Editing a minibinder against purine nucleoside phosphorylase

The target is purine nucleoside phosphorylase from Burkholderiales, possibly a single domain of it: MIVPDWPAPVGACCSTRDGGVSPGPYASLNLGVAVGDDAVAVAENRRRFAATLGGAQPLWLRQVHGVRVVKADAAALAGPTPDADAAWTDQPGVACVVQVADCLPVLLAHPDGRGVAAAHAGWRGLAGGVLDVAVQALCNGTGADPHDLLAWLGPCIGPHTFEVGADVRDAFADDAALLRYTPRADGDPRWHADLAGLARARLQRLGLTRVHGGTWCTVSDPSRFFSYRRDGVTGRLAAAIWRRP

The starting binder has 93 residues: EKLKINEEDKKALKELKKAKDNEEKQKIVTKLLRDEADDEMQEVLTEEVLEKMLEAIAEEVEDGDFDDPKKVKKAKKKTKKILNDALKKKANR

This is the structural model for those sequences.
Amino acid sequence: MIVPDWPAPVGACCSTRDGGVSPGPYASLNLGVAVGDDAVAVAENRRRFAATLGGAQPLWLRQVHGVRVVKADAAALAGPTPDADAAWTDQPGVACVVQVADCLPVLLAHPDGRGVAAAHAGWRGLAGGVLDVAVQALCNGTGADPHDLLAWLGPCIGPHTFEVGADVRDAFADDAALLRYTPRADGDPRWHADLAGLARARLQRLGLTRVHGGTWCTVSDPSRFFSYRRDGVTGRLAAAIWRRP
Amino acid sequence: EKLKINEEDKKALKELKKAKDNEEKQKIVTKLLRDEADDEMQEVLTEEVLEKMLEAIAEEVEDGDFDDPKKVKKAKKKTKKILNDALKKKANR
């Protein structure tokens, strides 16, 4: 369990792969329901994860690599799992949760703990503005200026392992320094992208100056992290943020 | 100009044709399409999508001729297209 090292007056964590009951490629704390793991094992793993959220109930999302943000509240908890890639709340008792295995989880906090958000930033959602809409929703809901928000960048695929093609390079043309040209021996052009760096640059353009984390590589640390790029069939980590009671 | 054969792609395409279950197929597709691989890929590699990829590979290398670099490259390109179509469909859901 990773707890953000940041001054935000909120509850926050990101799971690691230990502490669950799943076997094989999901060993052991898989939190994803749609990755081929046994449903009973995932339910137990989610119960254990939920117990770490200071009494807050997790709002799980059906992530689609888009840019929709939803409000996490009692109505959302009572309804069907939302199709969304971000959530925010100003309500105590509810946790915003995103899941990853290489994509970047971003946690956002109001400086006085009056609201929180979580966003799932794969490269498609990042390029499409998932962080923009999450910041906007949190600021609109709490009255915060983006300059005052705190952000935490969780574990994701690192810049030395995130090999990408021209579609990713083109999507981030304004950030060319964060995509290192690394062509393959057969002549195919490739780049290594700094996903956490791209997210930091995006947040800075939105006005945030207080950005923490972004120091892990999920591919390079199999003892702590599930990674789809490394293993193929694998589990999911989760990052959660909630208001303190 | 003569295309160089990518030995890792050749091996992955051969292994994919021989694979017995979806978990094995998913691992091989991840190796083949590693510049597209992230957690999104795992969720769209259904049995239906994997069978489409196998059909496309069989069409391109019908006689098992994995020593032709044009056929290997075209088979990989078709599997990438099938993946991208599945990702588009999910994003529009």
């Amino acid at each position: 369990m990773i707890v953000p090292d940041w001054p935000a007056p909120v509850g926050a964590c990101c799971s690691t792969r230990d502490g669950g009951v799943s076997p094989g490629p999901y060993a052991s704390l898989n939190l994803g329901v749609a990755v081929g793991d046994d449903a009973v094992a995932v339910a137990e793993n989610r119960r254990r994860f939920a117990a770490t959220l200071g009494g807050a109930q997790p709002l799980w999302l059906r992530q689609v690599h888009g840019v929709r943000v939803v409000k996490a509240d009692a109505a959302a908890l009572a309804g069907p799992t939302p199709d969304a890639d971000a959530a925010w709340t100003d309500q105590p008792g509810v946790a915003c949760v995103v899941q990853v295995a290489d994509c970047l989880p971003v946690l956002l906090a109001h400086p006085d703990g009056r609201g929180v958000a979580a966003a799932h930033a794969g490269w498609r959602g990042l390029a499409g503005g998932v962080l923009d809409v999450a910041v906007q929703a949190l600021c609109n809901g709490t009255g915060a200026d983006p300059h005052d928000l705190l952000a935490w960048l969780g574990p994701c695929i690192g810049p030395h392992t995130f090999e990408v093609g021209a579609d990713v390079r083109d999507a981030f043309a304004d950030d060319a320094a964060l995509l290192r040209y690394t062509p393959r021996a057969d002549g195919d052009p490739r780049w290594h992208a700094d996903l956490a760096g791209l997210a930091r640059a995006r947040l800075q353009r939105l006005g945030l100056t207080r950005v923490h984390g972004g120091t892990w590589c999920t591919v390079s640390d199999p003892s702590r992290f599930f990674s789809y790029r490394r293993d193929g069939v694998t589990g999911r980590l989760a990052a959660a943020i909630w208001r303190r009671p | 100009e003569k295309l160089k054969i990518n030995e890792e792609d050749k091996k992955a395409l051969k292994e994919l044709k021989k694979a017995k279950d979806n978990e094995e197929k998913q691992k091989i597709v991840t190796k083949l399409l590693r510049d597209e691989a992230d957690d999104e890929m795992q969720e769209v590699l259904t049995e239906e999508v994997l069978e489409k990829m196998l059909e496309a590979i069989a069409e391109e290398v019908e006689d098992g001729d994995f020593d032709d670099p044009k056929k290997v490259k075209k088979a990989k390109k078709k599997t990438k297209k099938i993946l991208n179509d599945a990702l588009k469909k999910k994003a529009n859901r």

The site on the target is mostly loops. It offers arginines (R62, R184, R190, R229, R236), acidic groups (D167, D186), a histidine (H65) and surfaces for packing (V35, V64, Y228, V233). The binder meets it chiefly through helix 2, helix 3 and the loop between them. Every structure and outcome here is a computational prediction, and none comes from an assay. Each candidate is compared with the template, the best design so far. Edits always refer to the binder and come in pairs, so their separate effects remain uncertain.

What does T30I+R34P do to the starting design?

Result: It scores far above the start and becomes the template. In helix 2, I30 trades threonine's hydrogen bond to target Y228 for packing against Y228 and R229. In the loop, P34 removes a positive charge beside target R184, rests against R190 and keeps the backbone hydrogen bond to R229. Less repulsion, a stiffer loop and more nonpolar contact may all contribute.

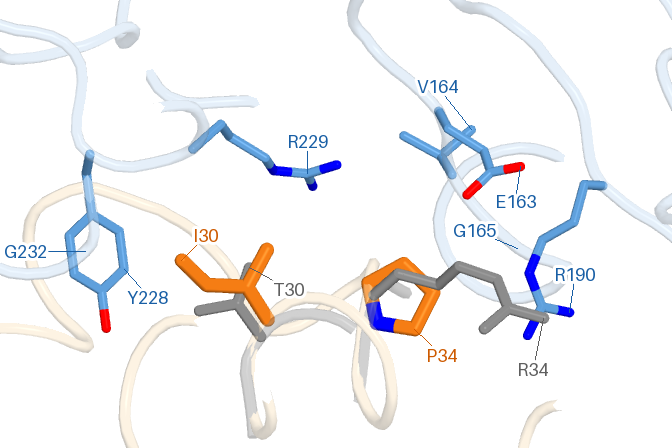
R34P and T30I near target R190, Y228 and R229, with the old binder laid onto the new pose: old side chains gray, new ones orange, target residues blue. Dashes in these pictures mark polar contacts in a single prediction; the discussion ignores those that don't recur across predictions.

How does P34K+Q42P compare?

Result: The candidate falls far below the template. K34 returns a positive charge to an arginine-rich area. In helix 3, Q42 hydrogen-bonds to target R236 and the backbone of V35 and T234, whereas proline only grazes target A34, and the pose shifts. Proline cannot replace those bonds and may distort the helix.

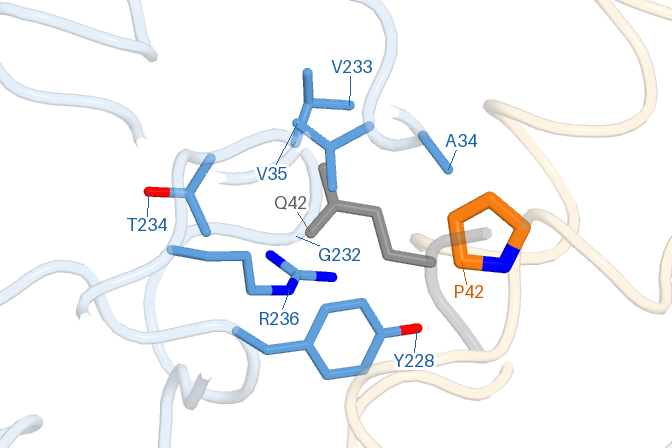
Q42P beside target V35, Y228, T234 and R236.

What about E7I+E43D?

Result: This pair scores below the template. In helix 1, I7 loses the backbone hydrogen bond to target D186. In helix 3, D43 exchanges packing on target A34 for a salt bridge with R236, which is not enough to lift the pair.

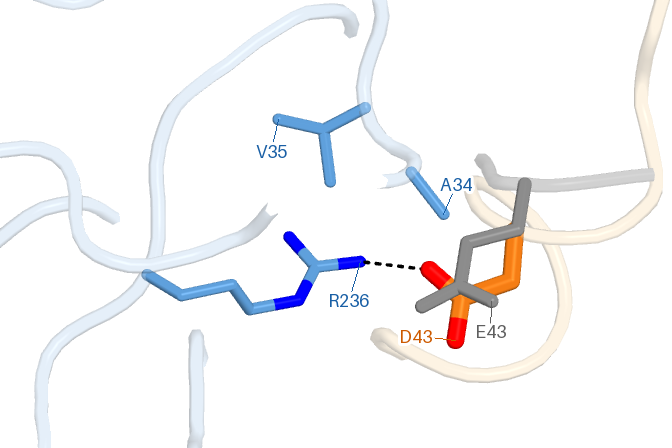
E43D near target A34, V35 and R236.

Where does E7T+D35E land?

Result: It lands below the template. T7 has no lasting contact with the target. The loop residue D35 hydrogen-bonds to target W123 and the backbone of G165 and D167; the longer E35 instead reaches V164 and forms a salt bridge with R190. Aspartate's short reach may fit better, despite the nearby negative charge of D167.

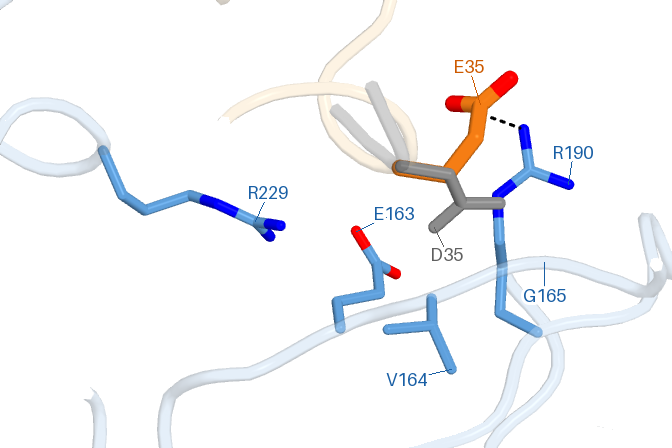
D35E near target V164, G165 and R190, with the old binder laid onto the new pose.

How does P34E+R93Q fare?

Result: It scores far below the template. E34 forms salt bridges with target R184 and R229 but sits near the acidic E163, and binder D35 loses its bonds to target W123 and G165. At the binder's tail, Q93 removes a like charge beside target R62 yet makes little contact. Proline's hold on the loop may matter more than charge pairing.

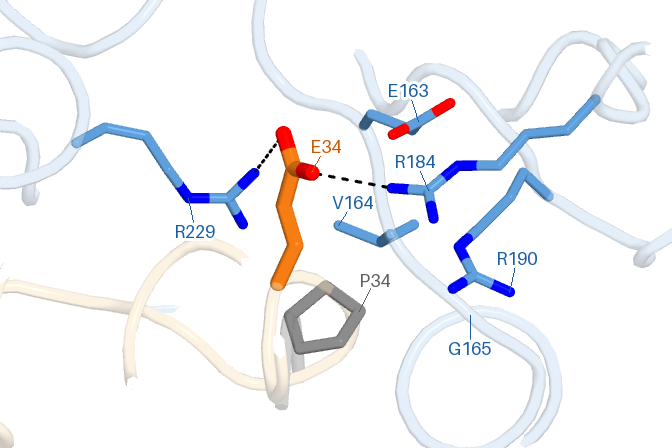
P34E among target E163, R184, R190 and R229.

What follows from K76A+R93V?

Result: The score drops below the template's. K76 in helix 5 and R93 lie near target R190 and R62, respectively, so both edits remove possible repulsion. A76 makes no steady contact, and V93 only brushes target R62 and D83. The contacts do not explain the decline.

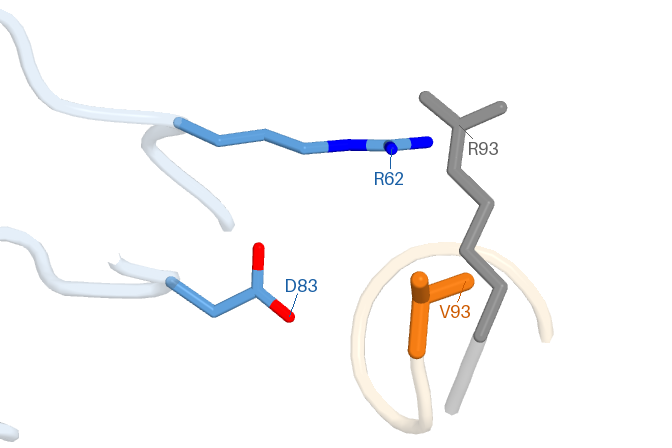
R93V near target R62 and D83.

What is the effect of E43T+K80L?

Result: The candidate scores far below the template, with no reliably predicted pose. In the template, E43 leans on target A34, and K80 in helix 5 forms a salt bridge with target D167. Leucine cannot pair with that charge, and threonine is less comfortable in a helix; either could be responsible.

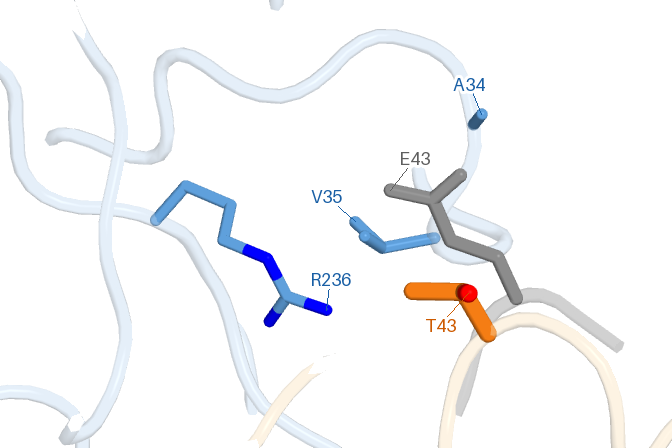
E43T near target A34, V35 and R236, with the variant laid onto the template's pose.

How does K27A+P34Q turn out?

Result: Its score is far below the template's. A27 gives up the lysine's contact between helix 2 and target D231. Q34 hydrogen-bonds to target R184, but binder D35 again loses its bond to target W123. That recurring loss suggests that proline helps position its neighbor.

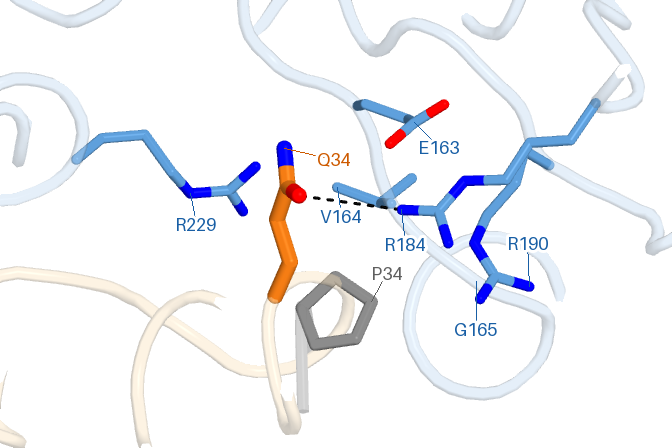
P34Q near target R184, R190 and R229.

What happens with A37Y+Q42P?

Result: It scores far below the template, and its placement is uncertain. The loop residue A37 lies against target R229 and bonds to it through the backbone, so tyrosine may be too bulky. Proline again removes Q42's side-chain bonding groups, which could be enough to explain the fall.

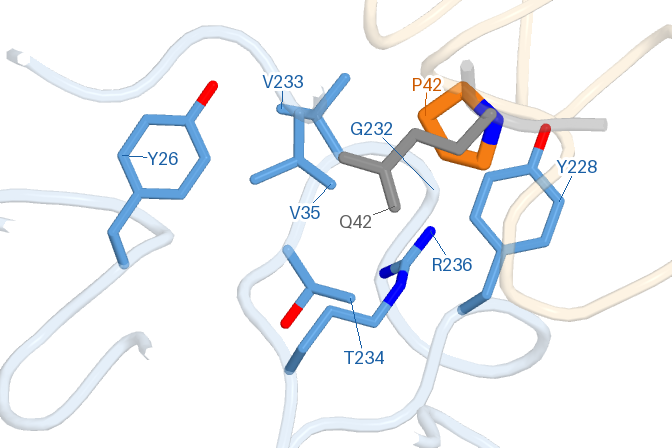
Q42P near target V35, Y228 and R236, with the variant laid onto the template's pose.

How does K31G+N84D measure up?

Result: Far below the template, this candidate has no dependable pose. K31 in helix 2 bonds to target R184 through its backbone, while N84 in helix 5 hardly reaches target R124. Glycine could keep a backbone bond, so the contacts explain little; it may instead loosen the helix.

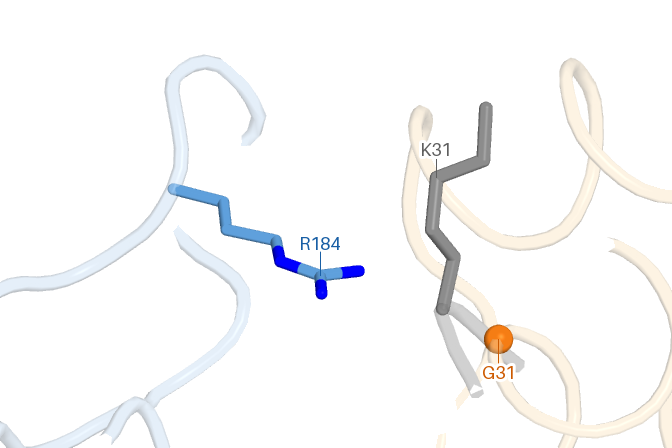
K31G beside target R184, with the variant laid onto the template's pose.

What does K90E+R93P bring?

Result: The pair scores below the template. In helix 5, E90 replaces a hydrogen bond to the backbone of target Q63 with a salt bridge to R62, while P93 loses steady contact. The charges look better matched, so they do not account for the outcome.

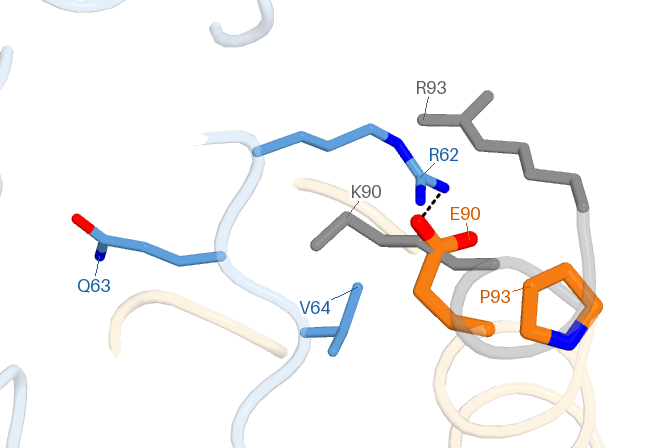
K90E and R93P near target R62, Q63 and V64.

Where does K27G+E40H stand?

Result: It stands far below the template. G27 loses contact with target D231 and may weaken helix 2. In helix 3, H40 still touches target V64 and H65, but bonds to H65 through its backbone rather than its side chain. Binder K90 also loses its bond to target Q63. The ring may fit poorly here.

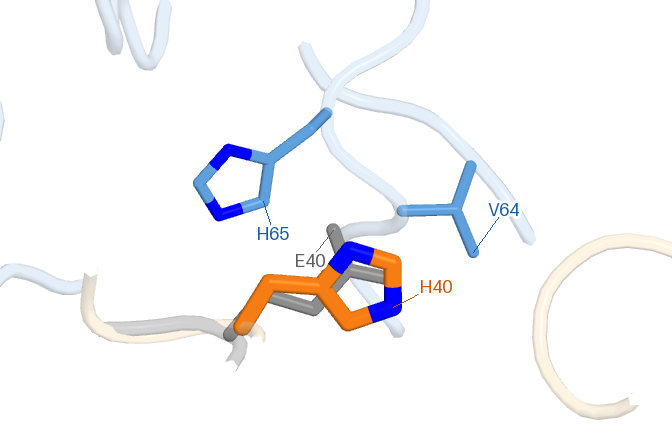
E40H beside target V64 and H65.

And E36M+E40F?

Result: This candidate scores far below the template and yields no trustworthy pose. M36 removes a loop charge near the similarly charged target D167, which should be tolerable. F40 puts a large ring where glutamate bonds to target H65, so crowding is a plausible cause.

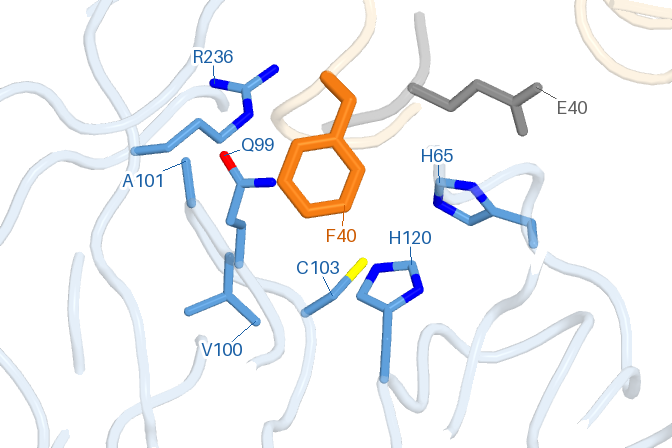
E40F near target H65, A101 and H120, with the variant laid onto the template's pose.

How does E8Y+E23Q perform?

Result: It scores above the template and takes its place. In helix 1, Y8 extends the contact with target R184 to include D186. In helix 2, Q23 stays against target V233 and adds a hydrogen bond to the backbone of D231. A broad ring and a neutral hydrogen-bond donor may suit these partly acidic loops better than glutamates.

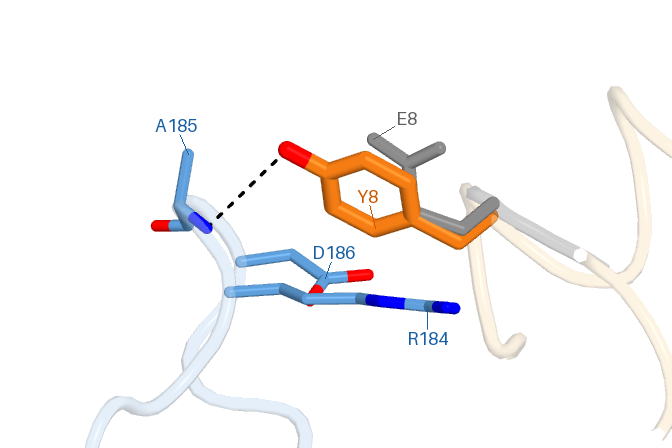
E8Y beside target R184, A185 and D186.

What comes of E40G+K90Y?

Result: The pair scores above the template and is carried forward. G40 bonds to target H65 through its backbone, with no side chain to accommodate. Y90 removes a positive charge beside target R62, keeps the backbone bond to it and packs against R62 and V64. Binder E43 also gains a salt bridge with target R236. Extra room at 40 and aromatic packing at 90 could both help.

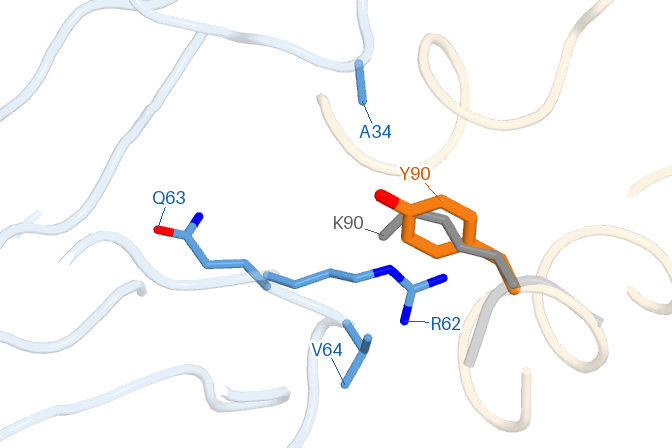
K90Y near target R62, Q63 and V64.

How does K27S+D38E do?

Result: It scores about level with the template, which is retained. S27 only skims target D231 and G232. In the loop, E38 reaches beyond target H65 to C103, G122 and W123, bonding to the W123 backbone and forming a salt bridge with R124. Gains at 38 may offset the loss at 27.

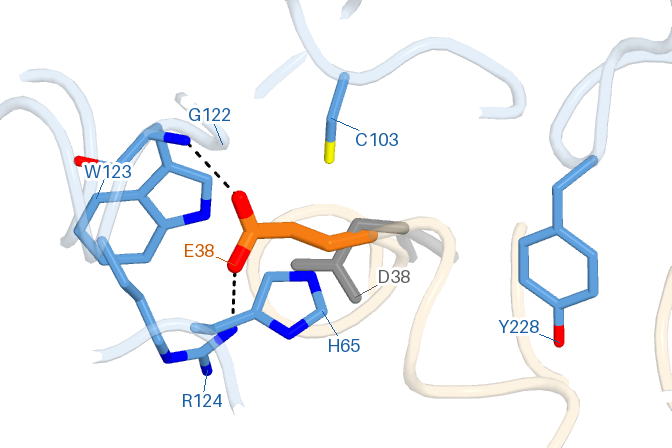
D38E near target H65, C103, W123 and R124.

The best design overall carries T30I+R34P, E8Y+E23Q and E40G+K90Y. It scores far above the start and has a confidently predicted interface: EKLKINEYDKKALKELKKAKDNQEKQKIVIKLLPDEADDGMQEVLTEEVLEKMLEAIAEEVEDGDFDDPKKVKKAKKKTKKILNDALKKYANR

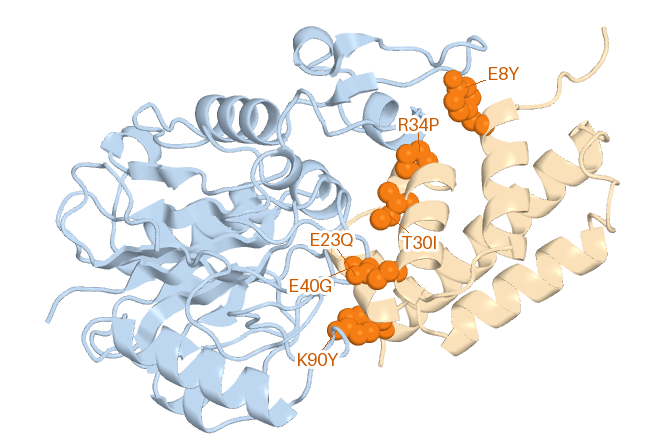
The final complex, with the target pale blue, the binder pale orange and side chains changed from the start as orange spheres.

For this target, the predictions favor a binder anchored by its central loop and the start of helix 3. That means proline at 34, a short acid at 35, a small residue at 37 and glutamine at 42. Binder D39, never edited, bonds to target H65, H120, A101 and R236. Around this core, they favor isoleucine at 30 against target Y228, a neutral amide at 23, glycine at 40, and tyrosines at 8 and 90 against target arginines. Binder E7, E43 and K80 appear worth keeping.

The predictions disfavor replacing P34, putting proline at 42, rings at 40 or glycine in helix 2, though each was tested alongside another edit. Adding a salt bridge or removing a like charge does not reliably improve predicted binding; fit and backbone shape seem to matter at least as much.